Designing a minibinder for a nucleoid-associated protein

The target is a nucleoid-associated protein from Planctomycetota, or possibly one domain of it. Its site is a largely helical surface rich in leucine, isoleucine and methionine, which our 88-residue minibinder meets with its second and third helices.

Target sequence: MFKGLGNLGNIASMVGKLQEIPQKMQELNDQMRSERVSASSSCNHVEVVMNGIGEVQSVEIAPEILGVGGSEVVAPEDLQHAIRDATNAAGAAAKQLYASAISQLASDMDLNMPGVDGLLTSLTGGNG

Starting binder: SLKIMMIKEELIKNHEKRLESIKKYSPVLHANLAISLDFIADEALRFFDDIDEQIPDKEEADRLAQEAFDMIEKMLDDGLKKVDENNQ

Here is the predicted structure of the unmutated complex.
Amino acid sequence: MFKGLGNLGNIASMVGKLQEIPQKMQELNDQMRSERVSASSSCNHVEVVMNGIGEVQSVEIAPEILGVGGSEVVAPEDLQHAIRDATNAAGAAAKQLYASAISQLASDMDLNMPGVDGLLTSLTGGNG
Amino acid sequence: SLKIMMIKEELIKNHEKRLESIKKYSPVLHANLAISLDFIADEALRFFDDIDEQIPDKEEADRLAQEAFDMIEKMLDDGLKKVDENNQ
């Protein structure tokens, strides 16, 4: 009996898993849309919330830096830097969340091959 | 054998065509498909090496290799057709 017949069955199984990838990716993307990550600027005056695919869900600006309650309005440059800081930090968190989810999907499908983590990091922007 | 060597060369050629065909998908989907296709191709090449090494009757080894090649190629073509259908 040729001992390689089990190997042909392994090939058939791998092709079957290949067929599932588009649907599994769609399900993962739908899950990521429901996830929330947030980051605040270093000054804590701006908070940005994103979902797991990087779509901004909300931007919160502390009312006092806009003059609400009689507080002084910050310089426009300070607000712009705070928005950029919070947005970039939330984006990094969203990328990490998505990369973790992709790594988990690969593990669940028995696609744990050497180098997969490095490839996924490259595709998600490399914040490791 | 020469026949099995030619089968392996055709498998590699078709693998390269398949890798080209999946470039139309999004970067993440493309990367996952490419990794899976590479792994399958590696397993198939080892399978043909095993046939060549383990079956001493050359005519039987060549016949089995051709039948397996046709089956593997059909599975891959059907699988990628299904991937395309599932991505729409």

Every structure and binding effect here is a computed, presumably reasonable guess rather than a measurement.

1. Q: Binder Leu33, in helix 2, rests against target Leu18 and Ile21. Does p.Leu33Phe hurt binding? A: Yes, predicted binding weakens. No reliable pose emerges, but the ring may be too bulky here.

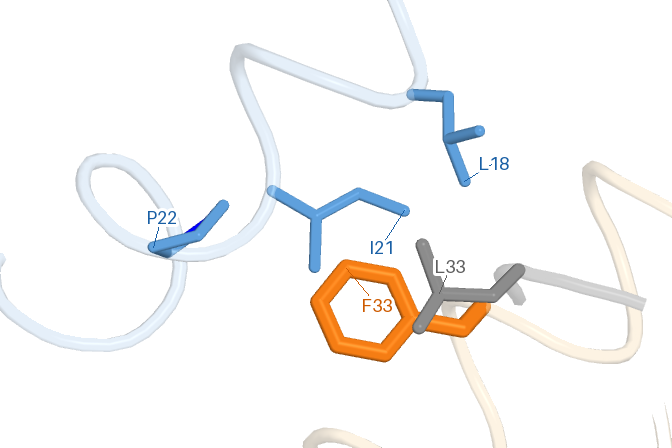
Binder edit p.Leu33Phe, old side chain gray and new orange, with target Leu18, Ile21 and Pro22 in blue. Throughout, dashed lines are the polar contacts of just the one model drawn; the text goes by what most predictions agree on, which may be fewer bonds.

2. Q: Binder Phe47, late in helix 2, contacts target Phe2, Gly4, Asn7 and Leu8. Is the p.Phe47Asn mutant a weaker or stronger partner? A: Weaker, by prediction. Its placement is uncertain; a small polar amide probably cannot replace the ring's nonpolar surface.

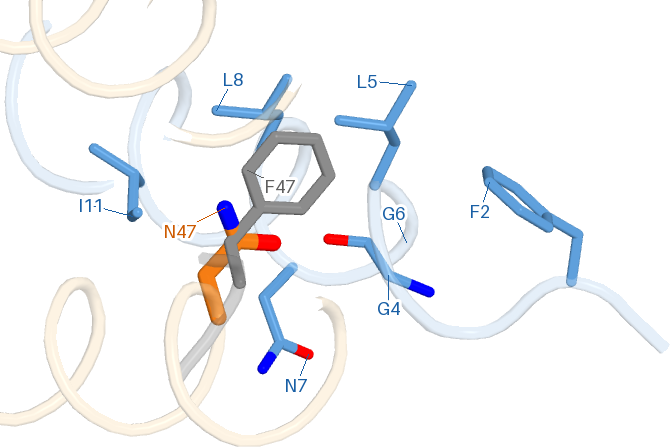
Binder edit p.Phe47Asn with target Phe2, Gly4, Asn7 and Leu8.

3. Q: Binder Ala44, in helix 2, grazes target Ile11. Would p.Ala44Arg be a step backward? A: Yes, modelled binding worsens sharply. With no dependable pose, we can only suspect that a long, charged side chain crowds a greasy spot.

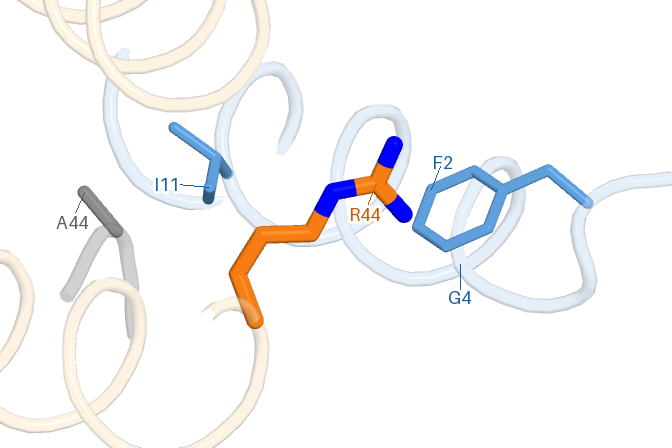
The p.Ala44Arg mutant laid onto the earlier pose, with target Phe2, Gly4 and Ile11.

4. Q: Binder Phe39, in helix 2, meets target Met14 and Met113, while binder Leu80, in helix 3, brushes target Leu18. Does p.Phe39Ile/p.Leu80Gln hurt binding? A: Yes, it is expected to. The complex is too uncertain to read. Both edits remove nonpolar surface, so either could be responsible.

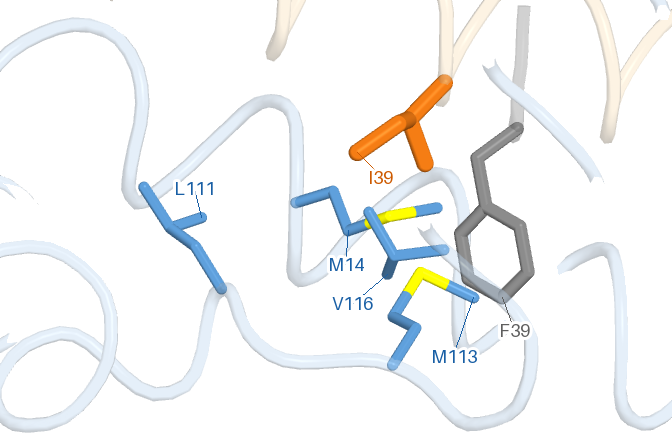
Binder edit p.Phe39Ile with target Met14, Leu111 and Met113.

5. Q: In helix 2, binder Ile35 contacts target Met113, Val116 and Leu119, while binder Phe39 and Phe47 cover the patches around target Met14 and Leu8. Is p.Ile35Val/p.Phe39Lys/p.Phe47Leu a weaker or stronger partner? A: Stronger, by prediction, and it replaces the start as the current lead. Binder Val35 has no stable partner, Lys39 skims target Met14 and Asp110, and binder Leu47 keeps target Asn7 and Leu8. Binder Ala31 loses target Leu119. These thinner contacts do not explain the gain, and no single edit can claim it.

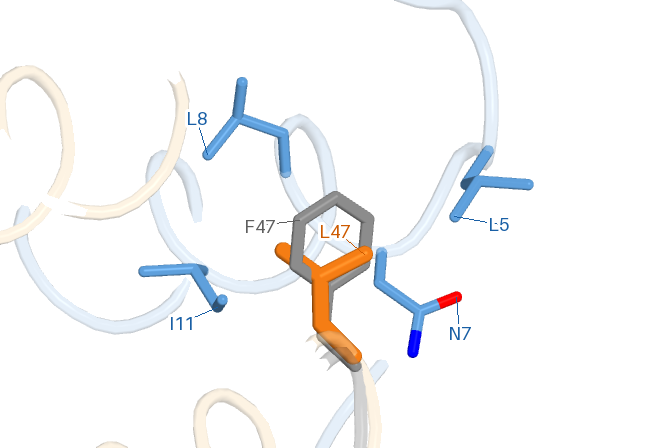
Binder edit p.Phe47Leu, the old binder laid onto the new pose, with target Leu5, Asn7 and Leu8.

6. Q: Binder Leu29, in helix 2, lies against target Ile21 and Pro22. Binder Lys39 skims target Met14 and Asp110, and binder Leu80 brushes target Leu18. Would p.Leu29Val/p.Lys39His/p.Leu80Lys be a step backward? A: Yes, computed binding falls steeply. No trustworthy pose separates the edits, though shortening one leucine and swapping another for a charge could both disturb nonpolar packing.

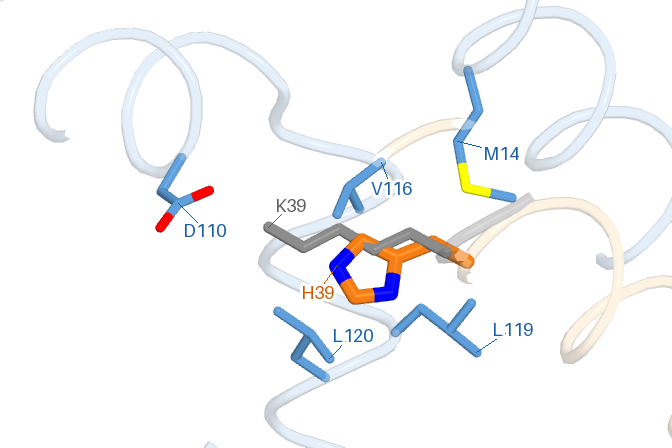
Binder edit p.Lys39His with target Met14, Asp110 and Val116.

7. Q: Binder Leu47 touches target Asn7 and Leu8, while binder Ile55, in a loop, now has no consistent contact. Does p.Leu47Phe/p.Ile55Arg hurt binding? A: No, it is predicted to help, and this becomes the current lead. The restored ring adds target Leu5, and binder Arg55 just reaches target Lys3 and Gly4. Broader nonpolar coverage is a plausible reason, but the edits are not tested apart.

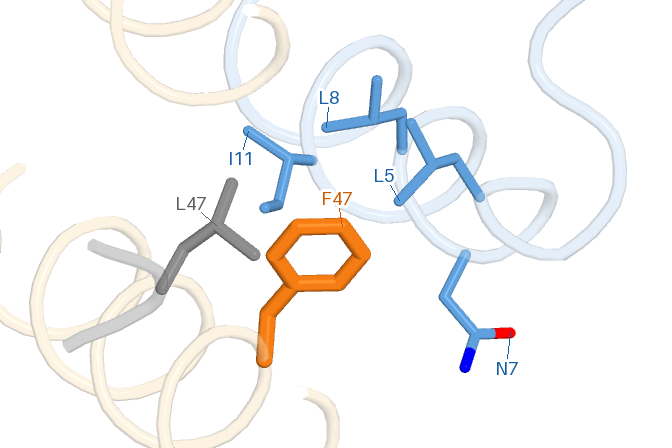
Binder edit p.Leu47Phe with target Leu5, Asn7 and Leu8.

8. Q: Binder Lys39 now leans on target Leu111. Is the p.Lys39Arg mutant a weaker or stronger partner? A: Weaker, as modelled. Arginine contacts target Met14 and Met113 and hydrogen-bonds to the backbone of target Asp110, while binder Val35 loses target Leu111. Perhaps its broad charged tip disrupts neighboring packing.

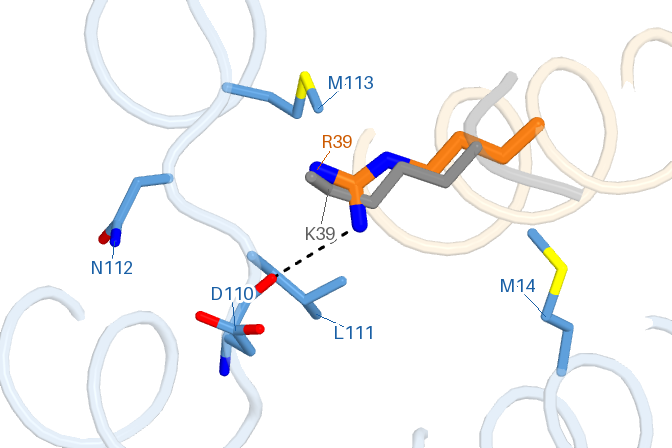
Binder edit p.Lys39Arg with target Met14, Asp110, Leu111 and Met113.

9. Q: Binder Ile51, in helix 2, has no lasting contact, while Val83, in helix 3, sits against target Leu18 and Pro22. Would p.Ile51Glu/p.Val83Thr be a step backward? A: Yes, predicted binding is much worse. The pose is unresolved; added polarity might weaken the interface or the binder's own fold.

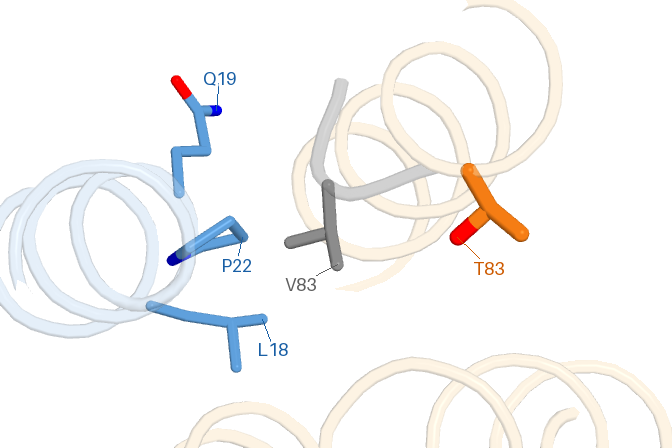
Binder edit p.Val83Thr, the mutant laid onto the earlier pose, with target Leu18, Gln19 and Pro22.

10. Q: Binder Ile40, in helix 2, contacts target Met14 and Val15. Binder Phe47 covers target Leu5, Asn7 and Leu8, and binder Leu64, in helix 3, grazes target Phe2 and Leu5. Does p.Ile40Val/p.Phe47Trp/p.Leu64Thr hurt binding? A: Yes, the predicted loss is large. The valine keeps only target Met14, the tryptophan meets target Gly4, Asn7, Leu8 and Ile11, and the threonine finds no steady partner. Despite new contacts elsewhere, binder Leu33, Leu37 and Ile72 lose target Ile21, Leu18 and Leu8, respectively. Together, the size changes may unsettle the fit.

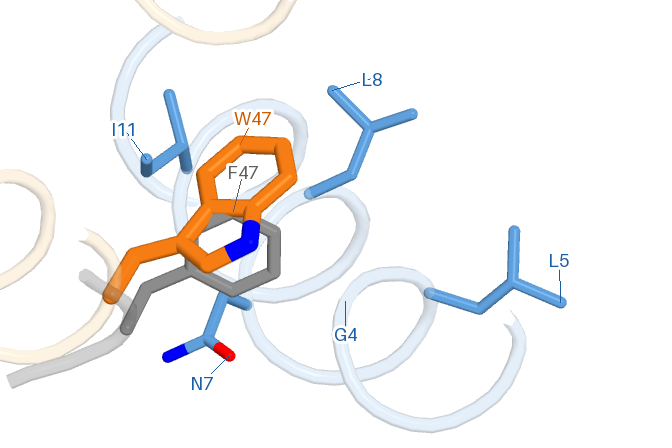
Binder edit p.Phe47Trp with target Gly4, Asn7, Leu8 and Ile11.

11. Q: Binder Glu43, in helix 2, lies along target Ile11 and Met14. Is the p.Glu43Asp mutant a weaker or stronger partner? A: Weaker, the prediction suggests. Aspartate keeps target Met14 and gains a hydrogen bond to target Asn10 and a backbone one with target Asn7. However, it leaves target Ile11, and binder Asn32 loses target Leu111. Since charge is unchanged, glutamate's reach probably matters.

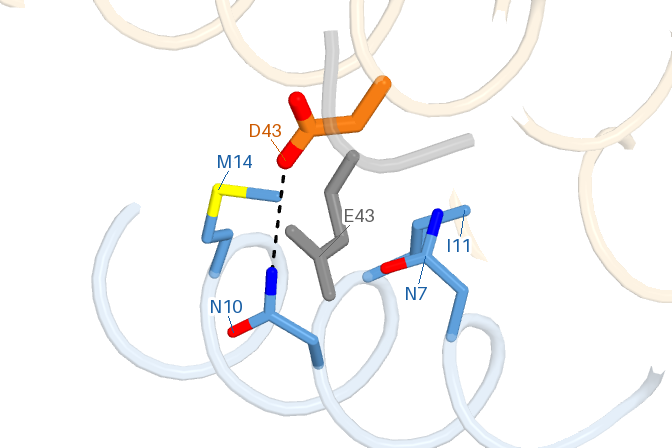
Binder edit p.Glu43Asp with target Asn7, Asn10, Ile11 and Met14.

12. Q: Binder Asn32, in helix 2, touches target Ile21 and Leu111. Would p.Asn32Leu be a step backward? A: No, a predicted step forward, and it becomes the current lead. Leucine nestles against target Ile21, Ala106 and Met113, nonpolar surroundings that likely suit it better than an amide. Elsewhere, binder Lys39 gains a salt bridge to target Asp110, binder Ser36 replaces Leu37 and Val83 against target Leu18, and binder Asn86 loses its hydrogen bond to target Gln19.

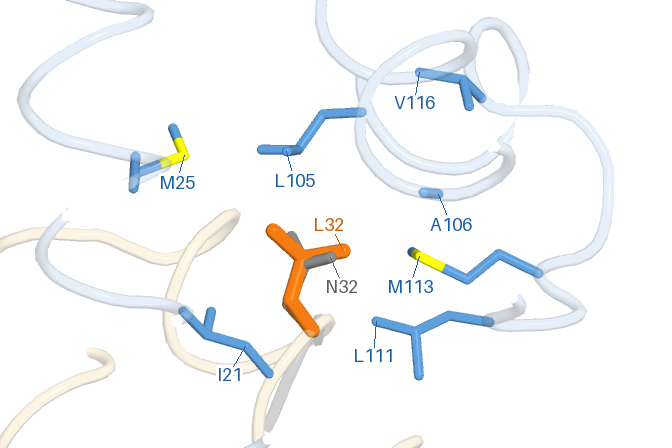
Binder edit p.Asn32Leu with target Ile21, Ala106, Leu111 and Met113.

13. Q: Binder Ser36, in helix 2, touches target Leu18. Does p.Ser36Met hurt binding? A: No, computed binding is essentially unchanged, and the current lead stays. Methionine spreads across target Met14, Lys17, Leu18, Ile21 and Leu111. The contacts do not explain why this brings no benefit.

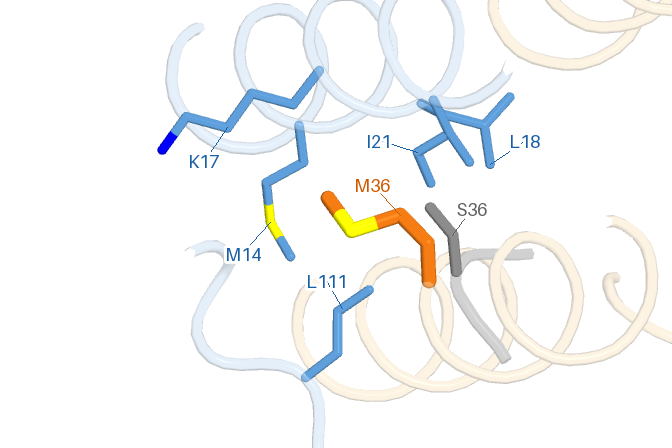
Binder edit p.Ser36Met with target Met14, Lys17, Leu18 and Ile21.

14. Q: Binder Lys39 holds target Asp110 by a salt bridge and a hydrogen bond to its backbone. Further along helix 2, binder Ala44 and Arg46 brush target Ile11 and Asn7, respectively. Is p.Lys39Val/p.Ala44Phe/p.Arg46Tyr a weaker or stronger partner? A: Weaker, as computed. The valine meets target Met113, the phenylalanine meets target Ile11, and the tyrosine makes no lasting contact. The bonds to target Asp110 vanish, as does binder Glu43's hydrogen bond to target Asn10; the new packing may not repay these losses.

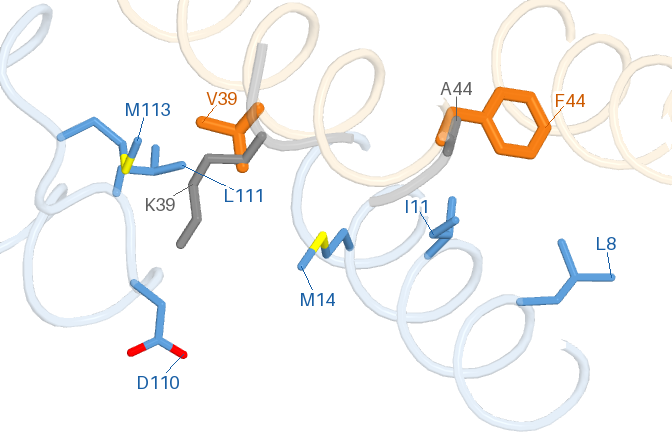
Binder edits p.Lys39Val/p.Ala44Phe with target Ile11, Asp110 and Met113.

15. Q: Binder Lys39 still pairs with target Asp110. Would p.Lys39Met be a step backward? A: No, modelled binding improves, making this the current lead. Methionine settles against target loop residues Leu111 and Asn112. Binder Leu32 gains target Met25 and Leu119, binder Val35 gains target Gly115, and both release target Met113. A flexible, uncharged chain may fit this loop well enough to outweigh the salt bridge.

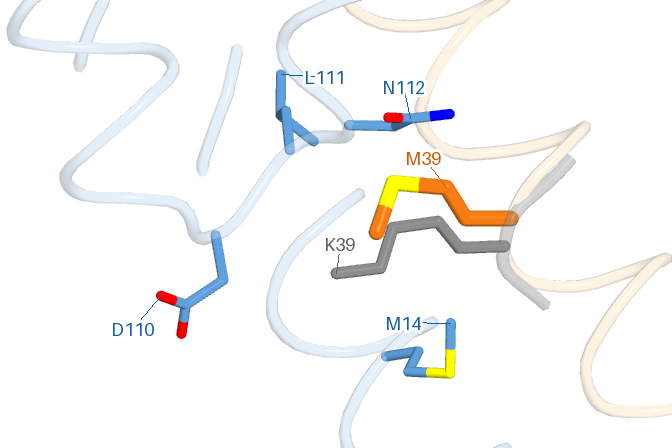
Binder edit p.Lys39Met with target Asp110, Leu111 and Asn112.

16. Q: Binder Val35 contacts target Asn112, Gly115 and Val116. Does p.Val35Ile hurt binding? A: No, predicted binding is about the same, so valine stays. Isoleucine trades target Asn112 for Leu111 and keeps the others, suggesting that either branched side chain fits.

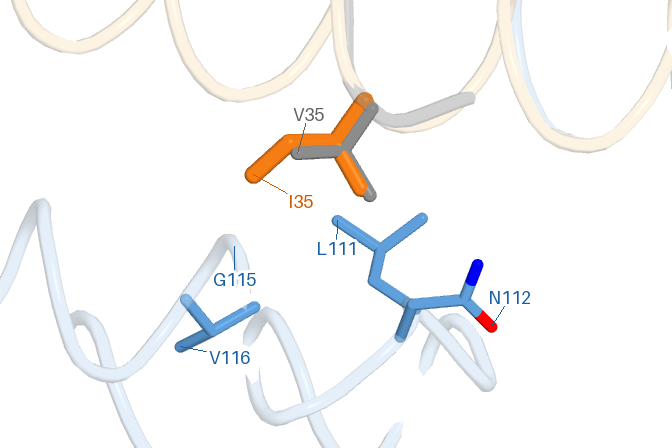
Binder edit p.Val35Ile with target Leu111, Asn112, Gly115 and Val116.

The best design overall is mutant 15, which differs from the start by p.Asn32Leu/p.Ile35Val/p.Phe39Met/p.Ile55Arg. Its modelled interface is confident, and its predicted binding is far better than the start's.

Final binder: SLKIMMIKEELIKNHEKRLESIKKYSPVLHALLAVSLDMIADEALRFFDDIDEQRPDKEEADRLAQEAFDMIEKMLDDGLKKVDENNQ

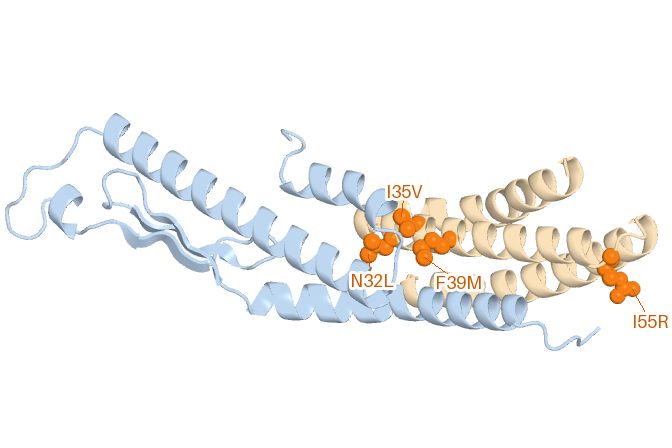
The final complex, target pale blue and binder pale orange, with side chains that differ from the start as orange spheres.

So what does this target want? The predictions favor a nonpolar stripe along binder helix 2. Binder Val28, Leu29, Leu32 and Leu33 cover the region around target Ile21 and Met25, binder Ile40 meets target Met14, Val15 and Leu18, and binder Phe47 lies over target Asn7 and Leu8. Binder Met71, Ile72, Met75, Leu80 and Val83 add support from helix 3.

Single edits to the binder favor leucine over asparagine at 32, leucine over phenylalanine at 33, methionine over lysine or arginine at 39, glutamate over aspartate at 43, and phenylalanine over asparagine at 47. Position 35 accepts valine or isoleucine, and 36 serine or methionine. The predictions argue strongly against arginine at 44 and, less certainly because those edits come bundled, against shrinking 29 and 40 or making 80 and 83 polar. Above all, they favor side chains that fit their surroundings, since extra contacts or hydrogen bonds alone do not ensure a predicted gain.